The target is a Roadblock/LAMTOR2 domain-containing protein from Actinomycetota, possibly a single domain of it.

Target sequence: MLCSVMDAQQALADLTEISSQIQAAVIFDAKGKVTGSTLADPARAAGLVETASELLSAAEGLKSGNSELTQLEVATGEGSVFVVRDGATSILATTGSNPTVGLVFYDLKSALRSIKAKPTPARKPAARKKTAAASKKKTAARKPTTRKKPDAP

Starting nanobody: QVQLVESGGGLVQAGGSLRLACIASGRTDEIYVTAWFRQAPGKEREFVAAISGSVDLTYYGESVKGRFTISRDNAKNTVYLQMNRLKPEDTAVYFCAALTPRFGFGYSGDEKYFWGQGTQVTVSS

Modelled complex:
């Protein structure tokens, strides 16, 4: 079993590379442990997990039958929050106003699927080098130079 | 709004322990995450630990994992930071901070923590 934290962080790097609409995202397990985050501030990542937990709990109370809730979106005038759950792994993402909802869900589901698709050792040789994905992540590295000064109110 | 008061700081020898408390008042039902940060002179503020408001998930900075424990007593509106096996490198002003329910919706980094005034922790060798 490979390290899930590394897979989750890579999935988020890929997600932010392809999606212009996603502002923040966190991936967490069934216990709520953050396994990947686009946020440098761990407390803010924890807050997004709290938000996801409350939204999922409220939505579970509204559905009828025994179908498992797998996704939700909450739209506000300030933006939207998306939650997708796939087995023991979940992702929450935020967007601004008027996102392309279907595309956001597609991108989030794709990110979760990439984490669940554990590579087999037989596919490890040369044909499955993820160096190109790491290179794209390095190209996007300029984004960490902003928003590092959270001033006290 | 929310007001936070820290206590429990002081001087301690290396290897010792301290327990910080962060007492919240005001609209405490709006707090989603309570966190501890610390800042040593001349350094950037560093995340120490956080505890979520409703699911009791805990998070720790790498430099304190296994030594510090964050916990909550909802009856007292108090979050504790138990600091064990203290090192001189733990010397800093420790700040309690609270996040409210506005974070996560359209958040651009402008939403504020509510901050306490800080409590000094000094670890002598």
């Amino acid at each position: 079993m490979l390290c899930s934290v590394m897979d989750a962080q890579q999935a988020l790097a890929d997600l932010t590379e392809i999606s212009s609409q996603i502002q923040a995202a966190v991936i967490f397990d069934a216990k709520g442990k953050v396994t990947g985050s686009t946020l440098a501030d761990p407390a803010r990542a924890a807050g997004l997990v709290e938000t996801a937990s409350e939204l999922l709990s409220a939505a579970e109370g509204l559905k009828s039958g025994n179908s498992e809730l797998t996704q939700l979106e909450v739209a506000t005038g300030e933006g939207s929050v998306f939650v997708v759950r796939d087995g023991a792994t979940s992702i929450l993402a935020t967007t601004g106003s008027n996102p392309t909802v279907g595309l956001v869900f597609y991108d989030l589901k794709s990110a979760l699927r990439s984490i669940k698709a554990k590579p087999t050792p037989a596919r490890k040789p040369a044909a499955r080098k993820k160096t190109a994905a790491a290179s794209k992540k390095k190209t996007a590295a300029r984004k960490p130079t902003t928003r590092k000064k959270p001033d006290a109110p | 709004q929310v007001q936070l008061v820290e206590s429990g700081g002081g001087l301690v020898q290396a290897g010792g322990s301290l327990r910080l408390a962060c007492i919240a008042s005001g609209r405490t039902d709006e707090i989603y995450v309570t966190a501890w940060f610390r800042q040593a002179p001349g350094k950037e503020r560093e995340f120490v630990a956080a505890i979520s408001g409703s699911v009791d998930l805990t998070y720790y900075g790498e430099s304190v994992k296994g030594r510090f424990t964050i916990s909550r007593d909802n009856a007292k509106n108090t979050v504790y930071l138990q600091m064990n096996r203290l090192k001189p490198e733990d010397t800093a002003v420790y700040f309690c901070a609270a996040l409210t329910p506005r974070f996560g919706f359209g958040y651009s980094g402008d939403e504020k923590y509510f901050w306490g005034q800080g409590t000094q922790v000094t670890v002598s060798s």

Everything below, structures and outcomes alike, comes from a structure prediction model; no assay has measured any of this binding.

Trial 1 combined two substitutions in the nanobody, Ala50→Asp/Gly104→Leu, and the pair was computed to be strongly unfavorable, so the starting design remained the parent. In the parent, Ala50 in CDR2 sat against the target's Ala43, while Gly104 in CDR3 had no lasting contact. The model could not place the variant reliably, so its new contacts can't be read. A likely reason is that Asp50 put a charge where two small nonpolar side chains had met, but the trial doesn't separate it from Leu104.

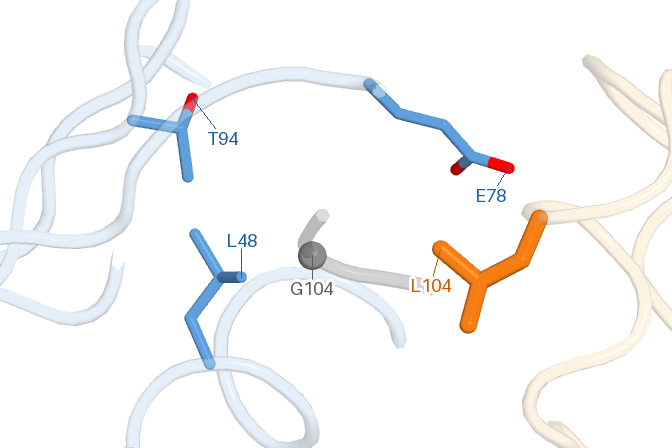
Gly104→Leu laid onto the earlier design's pose, with the old side chain in gray, the new one in orange and the target's Leu48, Glu78 and Thr94 in blue. These views use one predicted model apiece and draw its polar contacts as dashes; some don't hold up in repeat predictions, and the text doesn't count them.

Trial 2 paired Val55→Arg in CDR2 with Ser108→Gly in CDR3. Together they were computed to be favorable, and both were carried forward into a new parent. Val55 had made only slight contact with the target's Glu50. Arg55 instead hydrogen-bonded to the target's Ser53 and lay against it, probably because its side chain is longer and polar. Position 108 touched nothing before or after. Elsewhere, the binder's Phe103 gained contact with the target's Glu54, while Phe105 lost Thr76 and the backbone of Glu111 lost its hydrogen bond to Arg44. The credit belongs to the pair.

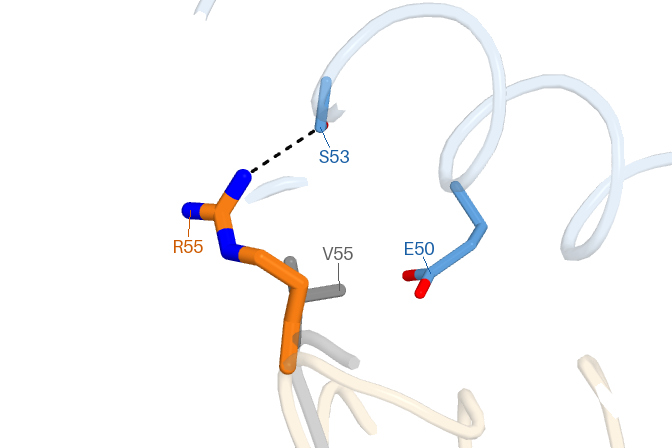
Val55→Arg, shown with the target's Glu50 and Ser53.

Trial 3 tested Val33→Trp/Tyr59→Thr, a combination computed to be strongly unfavorable, and the parent stayed as it was. Val33 in CDR1 packed against the target's Ala43 and Ala46. Tyr59 in CDR2 also packed on Ala46, and its side chain hydrogen-bonded to the backbone of the target's Gly32. With both replaced, no dependable placement emerged. Trp33 may simply have been too large for a spot lined with alanines, though losing the Tyr59 ring could matter as much.

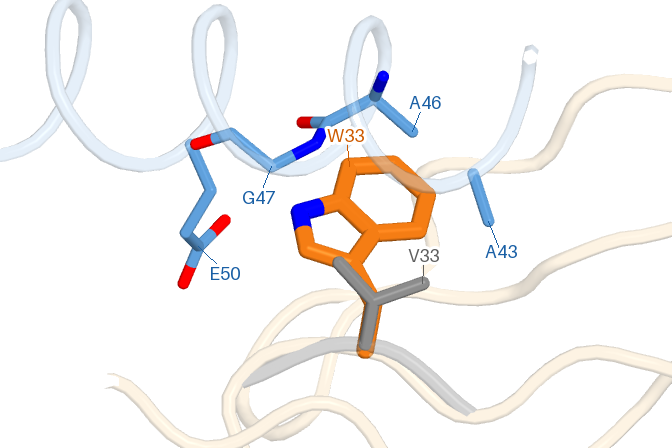
Val33→Trp laid onto the earlier design's pose, with the target's Ala43, Ala46, Gly47 and Glu50.

Trial 4 took the same parent and made Ala35→Val/Arg55→Gly. This too was computed to be strongly unfavorable and was not kept. Ala35, in CDR1, grazed the target's Ala43, and Arg55 held its hydrogen bond to the target's Ser53. Glycine has no side chain with which to keep that bond, which may be part of the loss. The added bulk at position 35 is an equally open explanation, since the variant's pose was too uncertain to show its contacts.

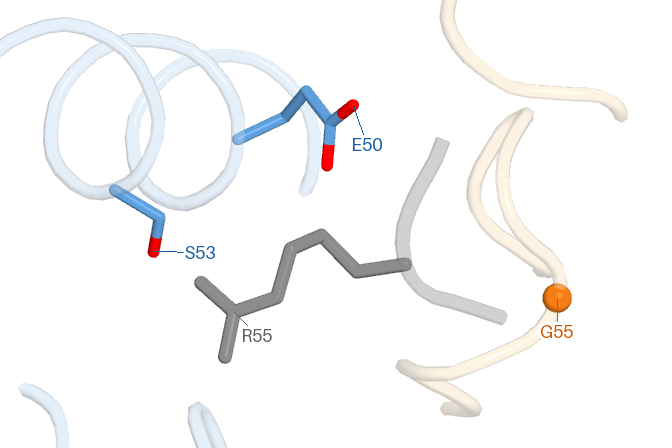
Arg55→Gly laid onto the earlier design's pose, with the target's Glu50 and Ser53.

Trial 5 brought in Tyr59→Ser/Tyr113→Trp, and the result was computed to be strongly unfavorable; the parent held. Tyr59 was still packing on the target's Ala46 and bonding to the backbone of Gly32. Tyr113, in CDR3, hydrogen-bonded to the target's Asp41 and packed on Asp41 and Ala43. The model gave no trustworthy arrangement for the variant. Serine is polar but far smaller than tyrosine, so lost packing at position 59 is a plausible cause, with the share of Trp113 unresolved here.

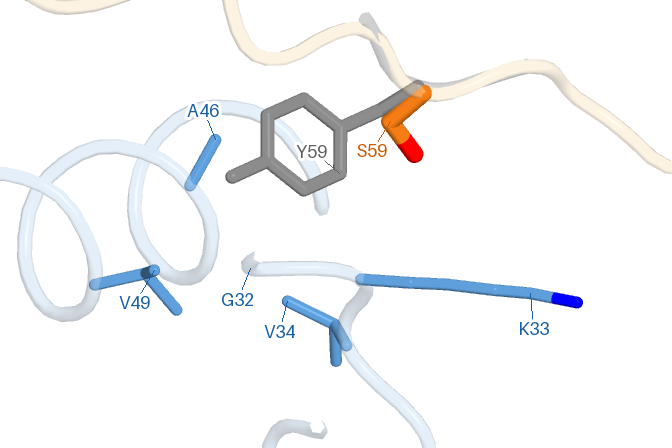
Tyr59→Ser laid onto the earlier design's pose, with the target's Gly32, Lys33, Val34, Ala46 and Val49.

Trial 6 kept Tyr59 and made Ser54→Asn/Tyr113→Trp. The pair was computed to be neutral, so the parent didn't change. Ser54 in CDR2 had hydrogen-bonded to the target's Glu50 and Glu54, and Asn54 lost both. Trp113 gave up the bond to Asp41 but packed on Ala43 and Arg44. The pose also shifted: Tyr32 moved off the target's Gly47 and onto Thr51 and Glu54, with a hydrogen bond to Glu54, while Phe47 lost Ala43 and Ser52 lost its bond to Glu50. Gains and losses appear to have offset each other. Since Trp113 was tolerated in this company, suspicion for trial 5 leans toward Ser59.

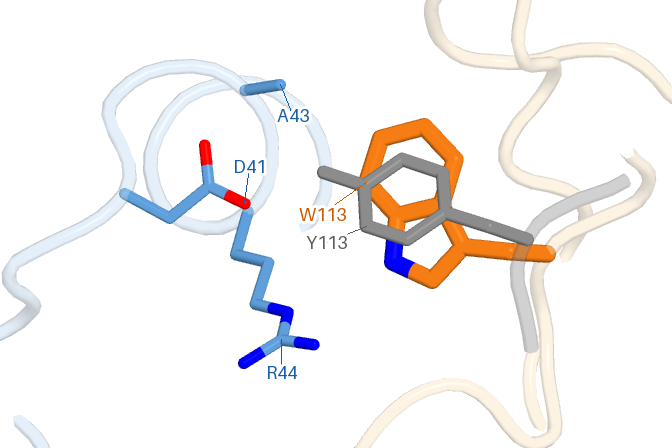
Tyr113→Trp, shown with the target's Asp41, Ala43 and Arg44.

Trial 7 changed two tyrosines, Tyr32→Lys/Tyr59→Asp, and was computed to be strongly unfavorable, leaving the parent in place. Lys32 did form a salt bridge with the target's Glu54, in place of Tyr32's packing on Gly47 and Glu50. Asp59, however, only brushed the target's Pro42, having lost both the packing on Ala46 and the bond to the Gly32 backbone. The pose shifted as well, and Ser54 and Phe103 lost their contacts with Glu54. The likely lesson is that one well-matched charge pair did not make up for the lost aromatic contacts.

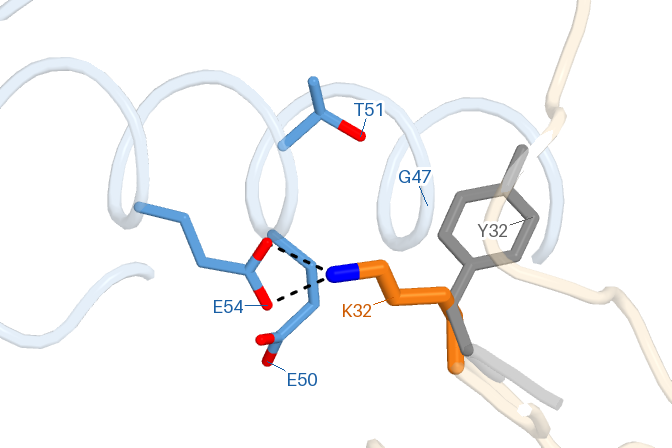
Tyr32→Lys, shown with the target's Gly47, Glu50, Thr51 and Glu54.

Trial 8 hit the same two positions with Tyr32→His/Tyr59→Ile. It was computed to be strongly unfavorable, and nothing was carried forward. Isoleucine is nonpolar and could in principle still pack near Ala46, but it cannot make a side-chain hydrogen bond to the Gly32 backbone as Tyr59 did. That may have contributed. Because the variant was not placed with confidence and His32 came along with it, the contacts offer no firmer answer.

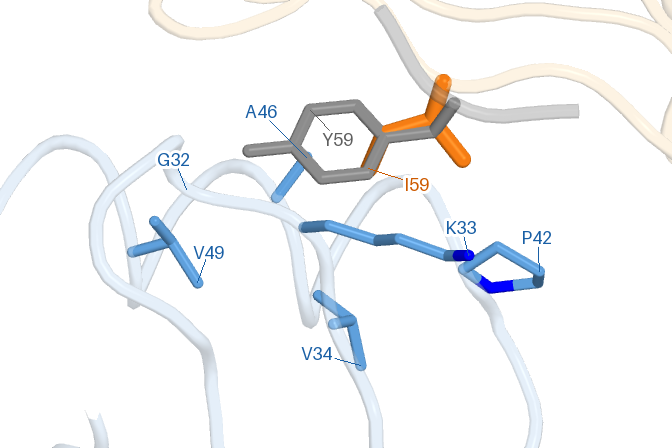
Tyr59→Ile, shown with the target's Gly32, Lys33, Val34, Pro42, Ala46 and Val49.

Trial 9 joined Ala35→Ile to Tyr59→Asn. The combination was computed to be strongly unfavorable, and the parent survived again. Asparagine can hydrogen-bond, but it is smaller than tyrosine and has no aromatic ring, so lost packing on the target's Ala46 is a reasonable guess. Ile35 is a second suspect, as it enlarged a residue that had only light contact with Ala43. No reliable pose was available to tell them apart.

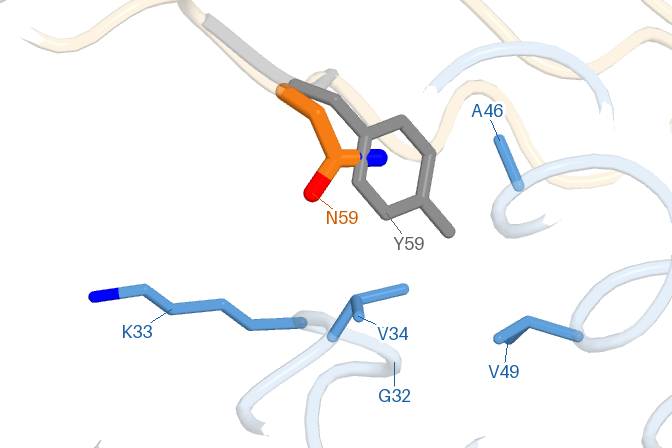
Tyr59→Asn laid onto the earlier design's pose, with the target's Gly32, Lys33, Val34, Ala46 and Val49.

Trial 10 made Arg55→Phe/Gly106→Arg, which was computed to be neutral; the parent kept Arg55 and Gly106. Phe55 lost the hydrogen bond to the target's Ser53 but packed more widely, over Glu50, Ser53 and Glu54. In CDR3, Arg106 reached the target's Thr76, where Gly106 had made no steady contact. Broader contact probably compensated for the lost bond, which suggests that position 55 can work in more than one way.

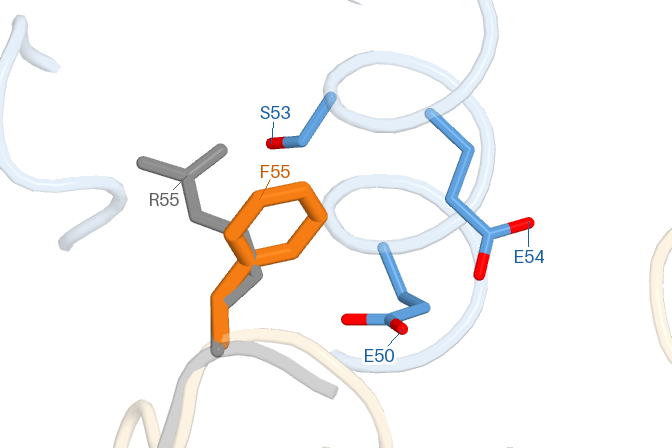
Arg55→Phe, shown with the target's Glu50, Ser53 and Glu54.

Trial 11 was a single substitution, Gly104→Ala in CDR3. It was computed to be favorable and became part of the new parent. Ala104 itself made only marginal contact with the target's Leu48. The larger change was a shift in pose: Tyr32 left Gly47, packed on Thr51 and Glu54, and hydrogen-bonded to Glu54. In exchange, Phe47 lost Ala43 and the backbone of Ser54 lost its bond to Glu50. Alanine is less flexible than glycine, which may have steadied the loop, but the contacts alone don't prove it.

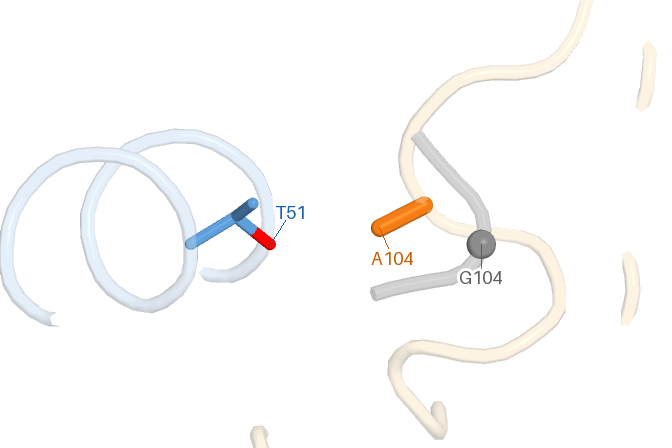
Gly104→Ala, shown with the target's Thr51.

Trial 12 added Leu57→Asn in CDR2 and Tyr107→Phe in CDR3. The two were computed to be favorable together, and both entered the parent. Leu57 had packed on the target's Gly32 and Lys33; the Asn57 side chain hydrogen-bonded to the backbone of Lys31 and Gly32 and still packed on Lys33. Tyr107 had touched the target's Gln23, whereas Phe107 packed across Glu78, Gly79, Ser80, Val81 and Thr94. Arg55 also gained Lys31, while Ser52 lost its bond to Glu50 and Leu99 its contact with Arg44. A polar side chain beside exposed backbone and a nonpolar ring in a broad contact both make sense, but their shares can't be divided.

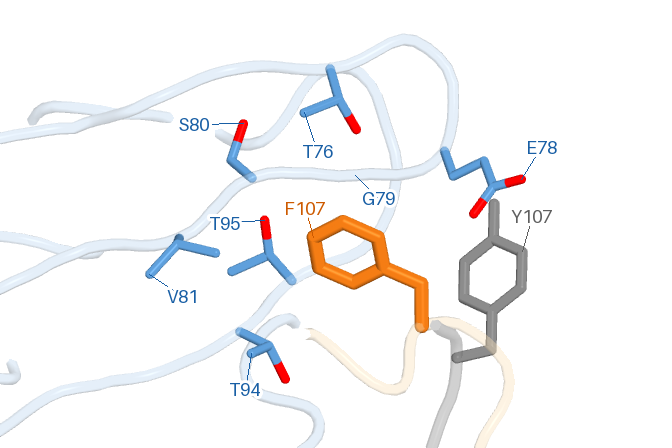
Tyr107→Phe, shown with the target's Thr76, Glu78, Gly79, Ser80, Val81, Thr94 and Thr95.

Trial 13 tried Phe105→Ile/Lys112→Asn in CDR3, computed to be neutral, so the parent was retained. Ile105 kept the packing on the target's Thr51 and Val81 that Phe105 had made, and its backbone gained a hydrogen bond to Arg44. Neither Lys112 nor Asn112 had a lasting contact. The likely reading is that position 105 needs a sizeable nonpolar side chain, not necessarily an aromatic one.

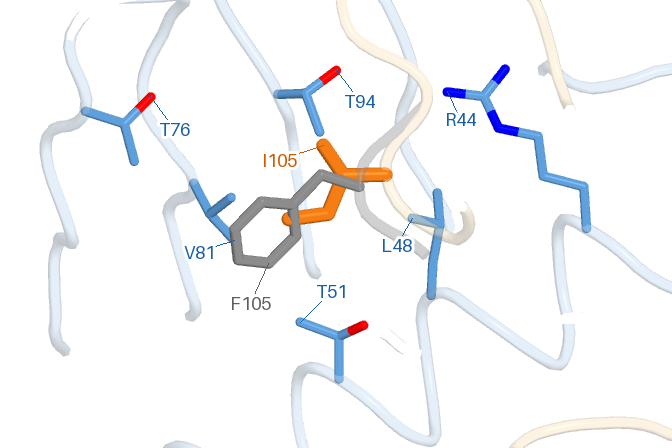
Phe105→Ile, shown with the target's Arg44, Leu48, Thr51, Thr76, Val81 and Thr94.

Trial 14 returned to position 57 with Asn57→Tyr alone. It was computed to be strongly unfavorable, and Asn57 stayed. Tyr57 still packed on the target's Lys31, Gly32 and Lys33 but lost the hydrogen bonds to the backbone of Lys31 and Gly32. Ser54 regained a bond to Glu50, while Tyr59 lost its packing on Lys33. Tyrosine's bulk probably prevented it from fitting as the smaller asparagine had, so more packing at this position did not mean a better prediction.

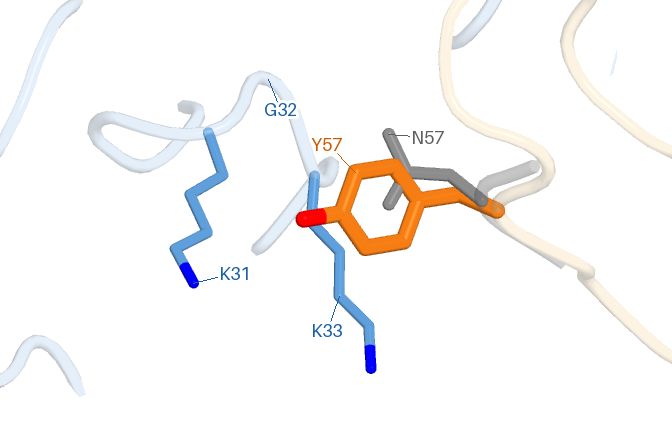
Asn57→Tyr, shown with the target's Lys31, Gly32 and Lys33.

Trial 15 was another single substitution, Tyr113→Pro, computed to be unfavorable, though less severely than the last. The parent was unchanged. Tyr113 had hydrogen-bonded to the target's Asp41 and packed on Ala43; Pro113 reached neither. Leu99 picked up contact with Ala43, and the binder's Glu111 no longer sat near the like-charged Asp41, yet neither change rescued the design. Proline has no aromatic ring and no side-chain hydrogen-bonding group, which fits the loss.

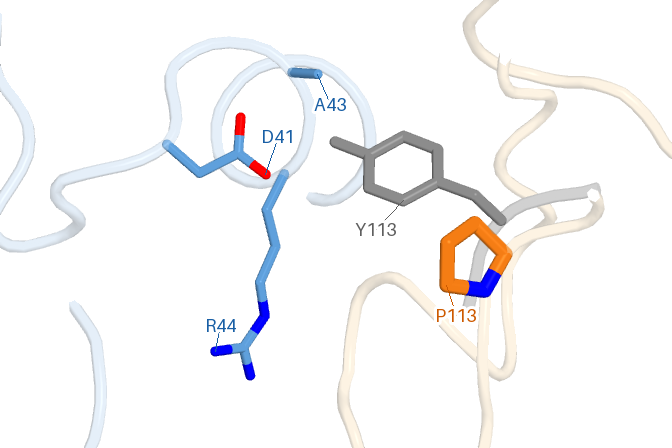
Tyr113→Pro, shown with the target's Asp41, Ala43 and Arg44.

Trial 16 made Gly108→Arg in CDR3 and was computed to be neutral, so Gly108 remained in the parent. Neither residue had a steady contact with the target. Even a long, charged side chain made no difference here, presumably because it pointed at nothing on the target.

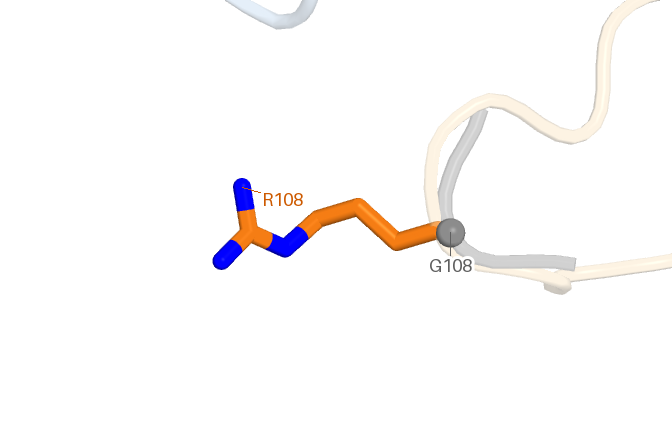
Gly108→Arg, with no target residue close enough to be drawn.

Trial 17 tested Lys112→Asn by itself. It was computed to be neutral, and the parent kept Lys112. Asn112 packed on the target's Arg44, and Leu99 gained contact with Ala43 and Arg44. Against that, Phe107 lost Glu78 and Glu111 lost Arg44, though Glu111 also moved away from Asp41. The small gains and losses seem to have balanced.

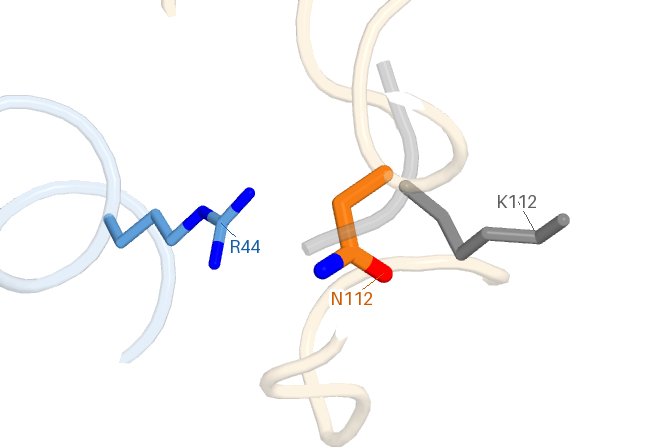
Lys112→Asn, shown with the target's Arg44.

The best design overall was therefore the parent set in trial 12, carrying Val55→Arg, Leu57→Asn, Gly104→Ala, Tyr107→Phe and Ser108→Gly. It was computed to be strongly favorable relative to the starting nanobody.

Final nanobody: QVQLVESGGGLVQAGGSLRLACIASGRTDEIYVTAWFRQAPGKEREFVAAISGSRDNTYYGESVKGRFTISRDNAKNTVYLQMNRLKPEDTAVYFCAALTPRFAFGFGGDEKYFWGQGTQVTVSS

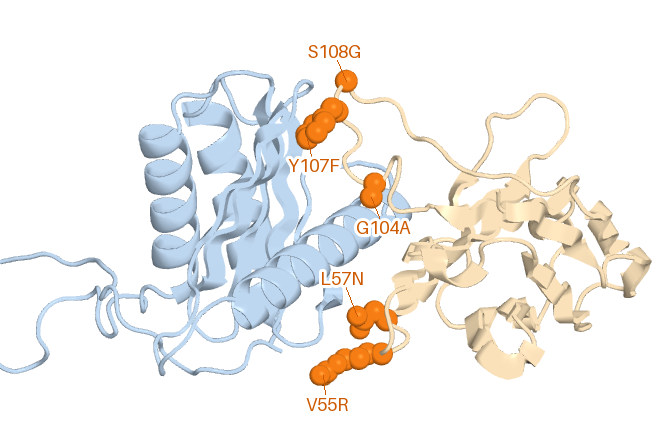
The whole final complex, with the target in pale blue, the binder in pale orange and the side chains that differ from the start as orange spheres.

As far as the predictions go, this target favors a binder that keeps Tyr59. It packs on the target's Lys33, Val34 and Ala46 in the final model, and all five replacements (Thr, Ser, Asp, Ile and Asn) came out strongly unfavorable, though always with a second substitution. Position 57 favors a compact polar side chain that can hydrogen-bond to the backbone of Lys31 and Gly32; tyrosine there was clearly disfavored on its own. Position 113 wants an aromatic residue near Asp41 and Ala43. Tyrosine serves, tryptophan was tolerated in one pairing, and proline should be avoided.

In CDR3, a nonpolar side chain at 105 suits Thr51 and Val81, and phenylalanine at 107 suits the stretch from Glu78 to Val81 plus Thr94, although its benefit arrived together with Asn57. Alanine at 104 is favored over glycine; leucine there is doubtful, having been tried only alongside Asp50. Position 55 seems to accept arginine or phenylalanine, while glycine looks risky. Tyr32 is best kept for its contacts with Glu50, Thr51 and Glu54, with the caution that both of its replacements were tested alongside changes to Tyr59. Near Ala43 and Ala46, the safer course is to keep Ala50, Val33 and Ala35 small and uncharged, though no trial isolated any of them. Positions 108 and 112 appear to matter little, so effort is better spent elsewhere.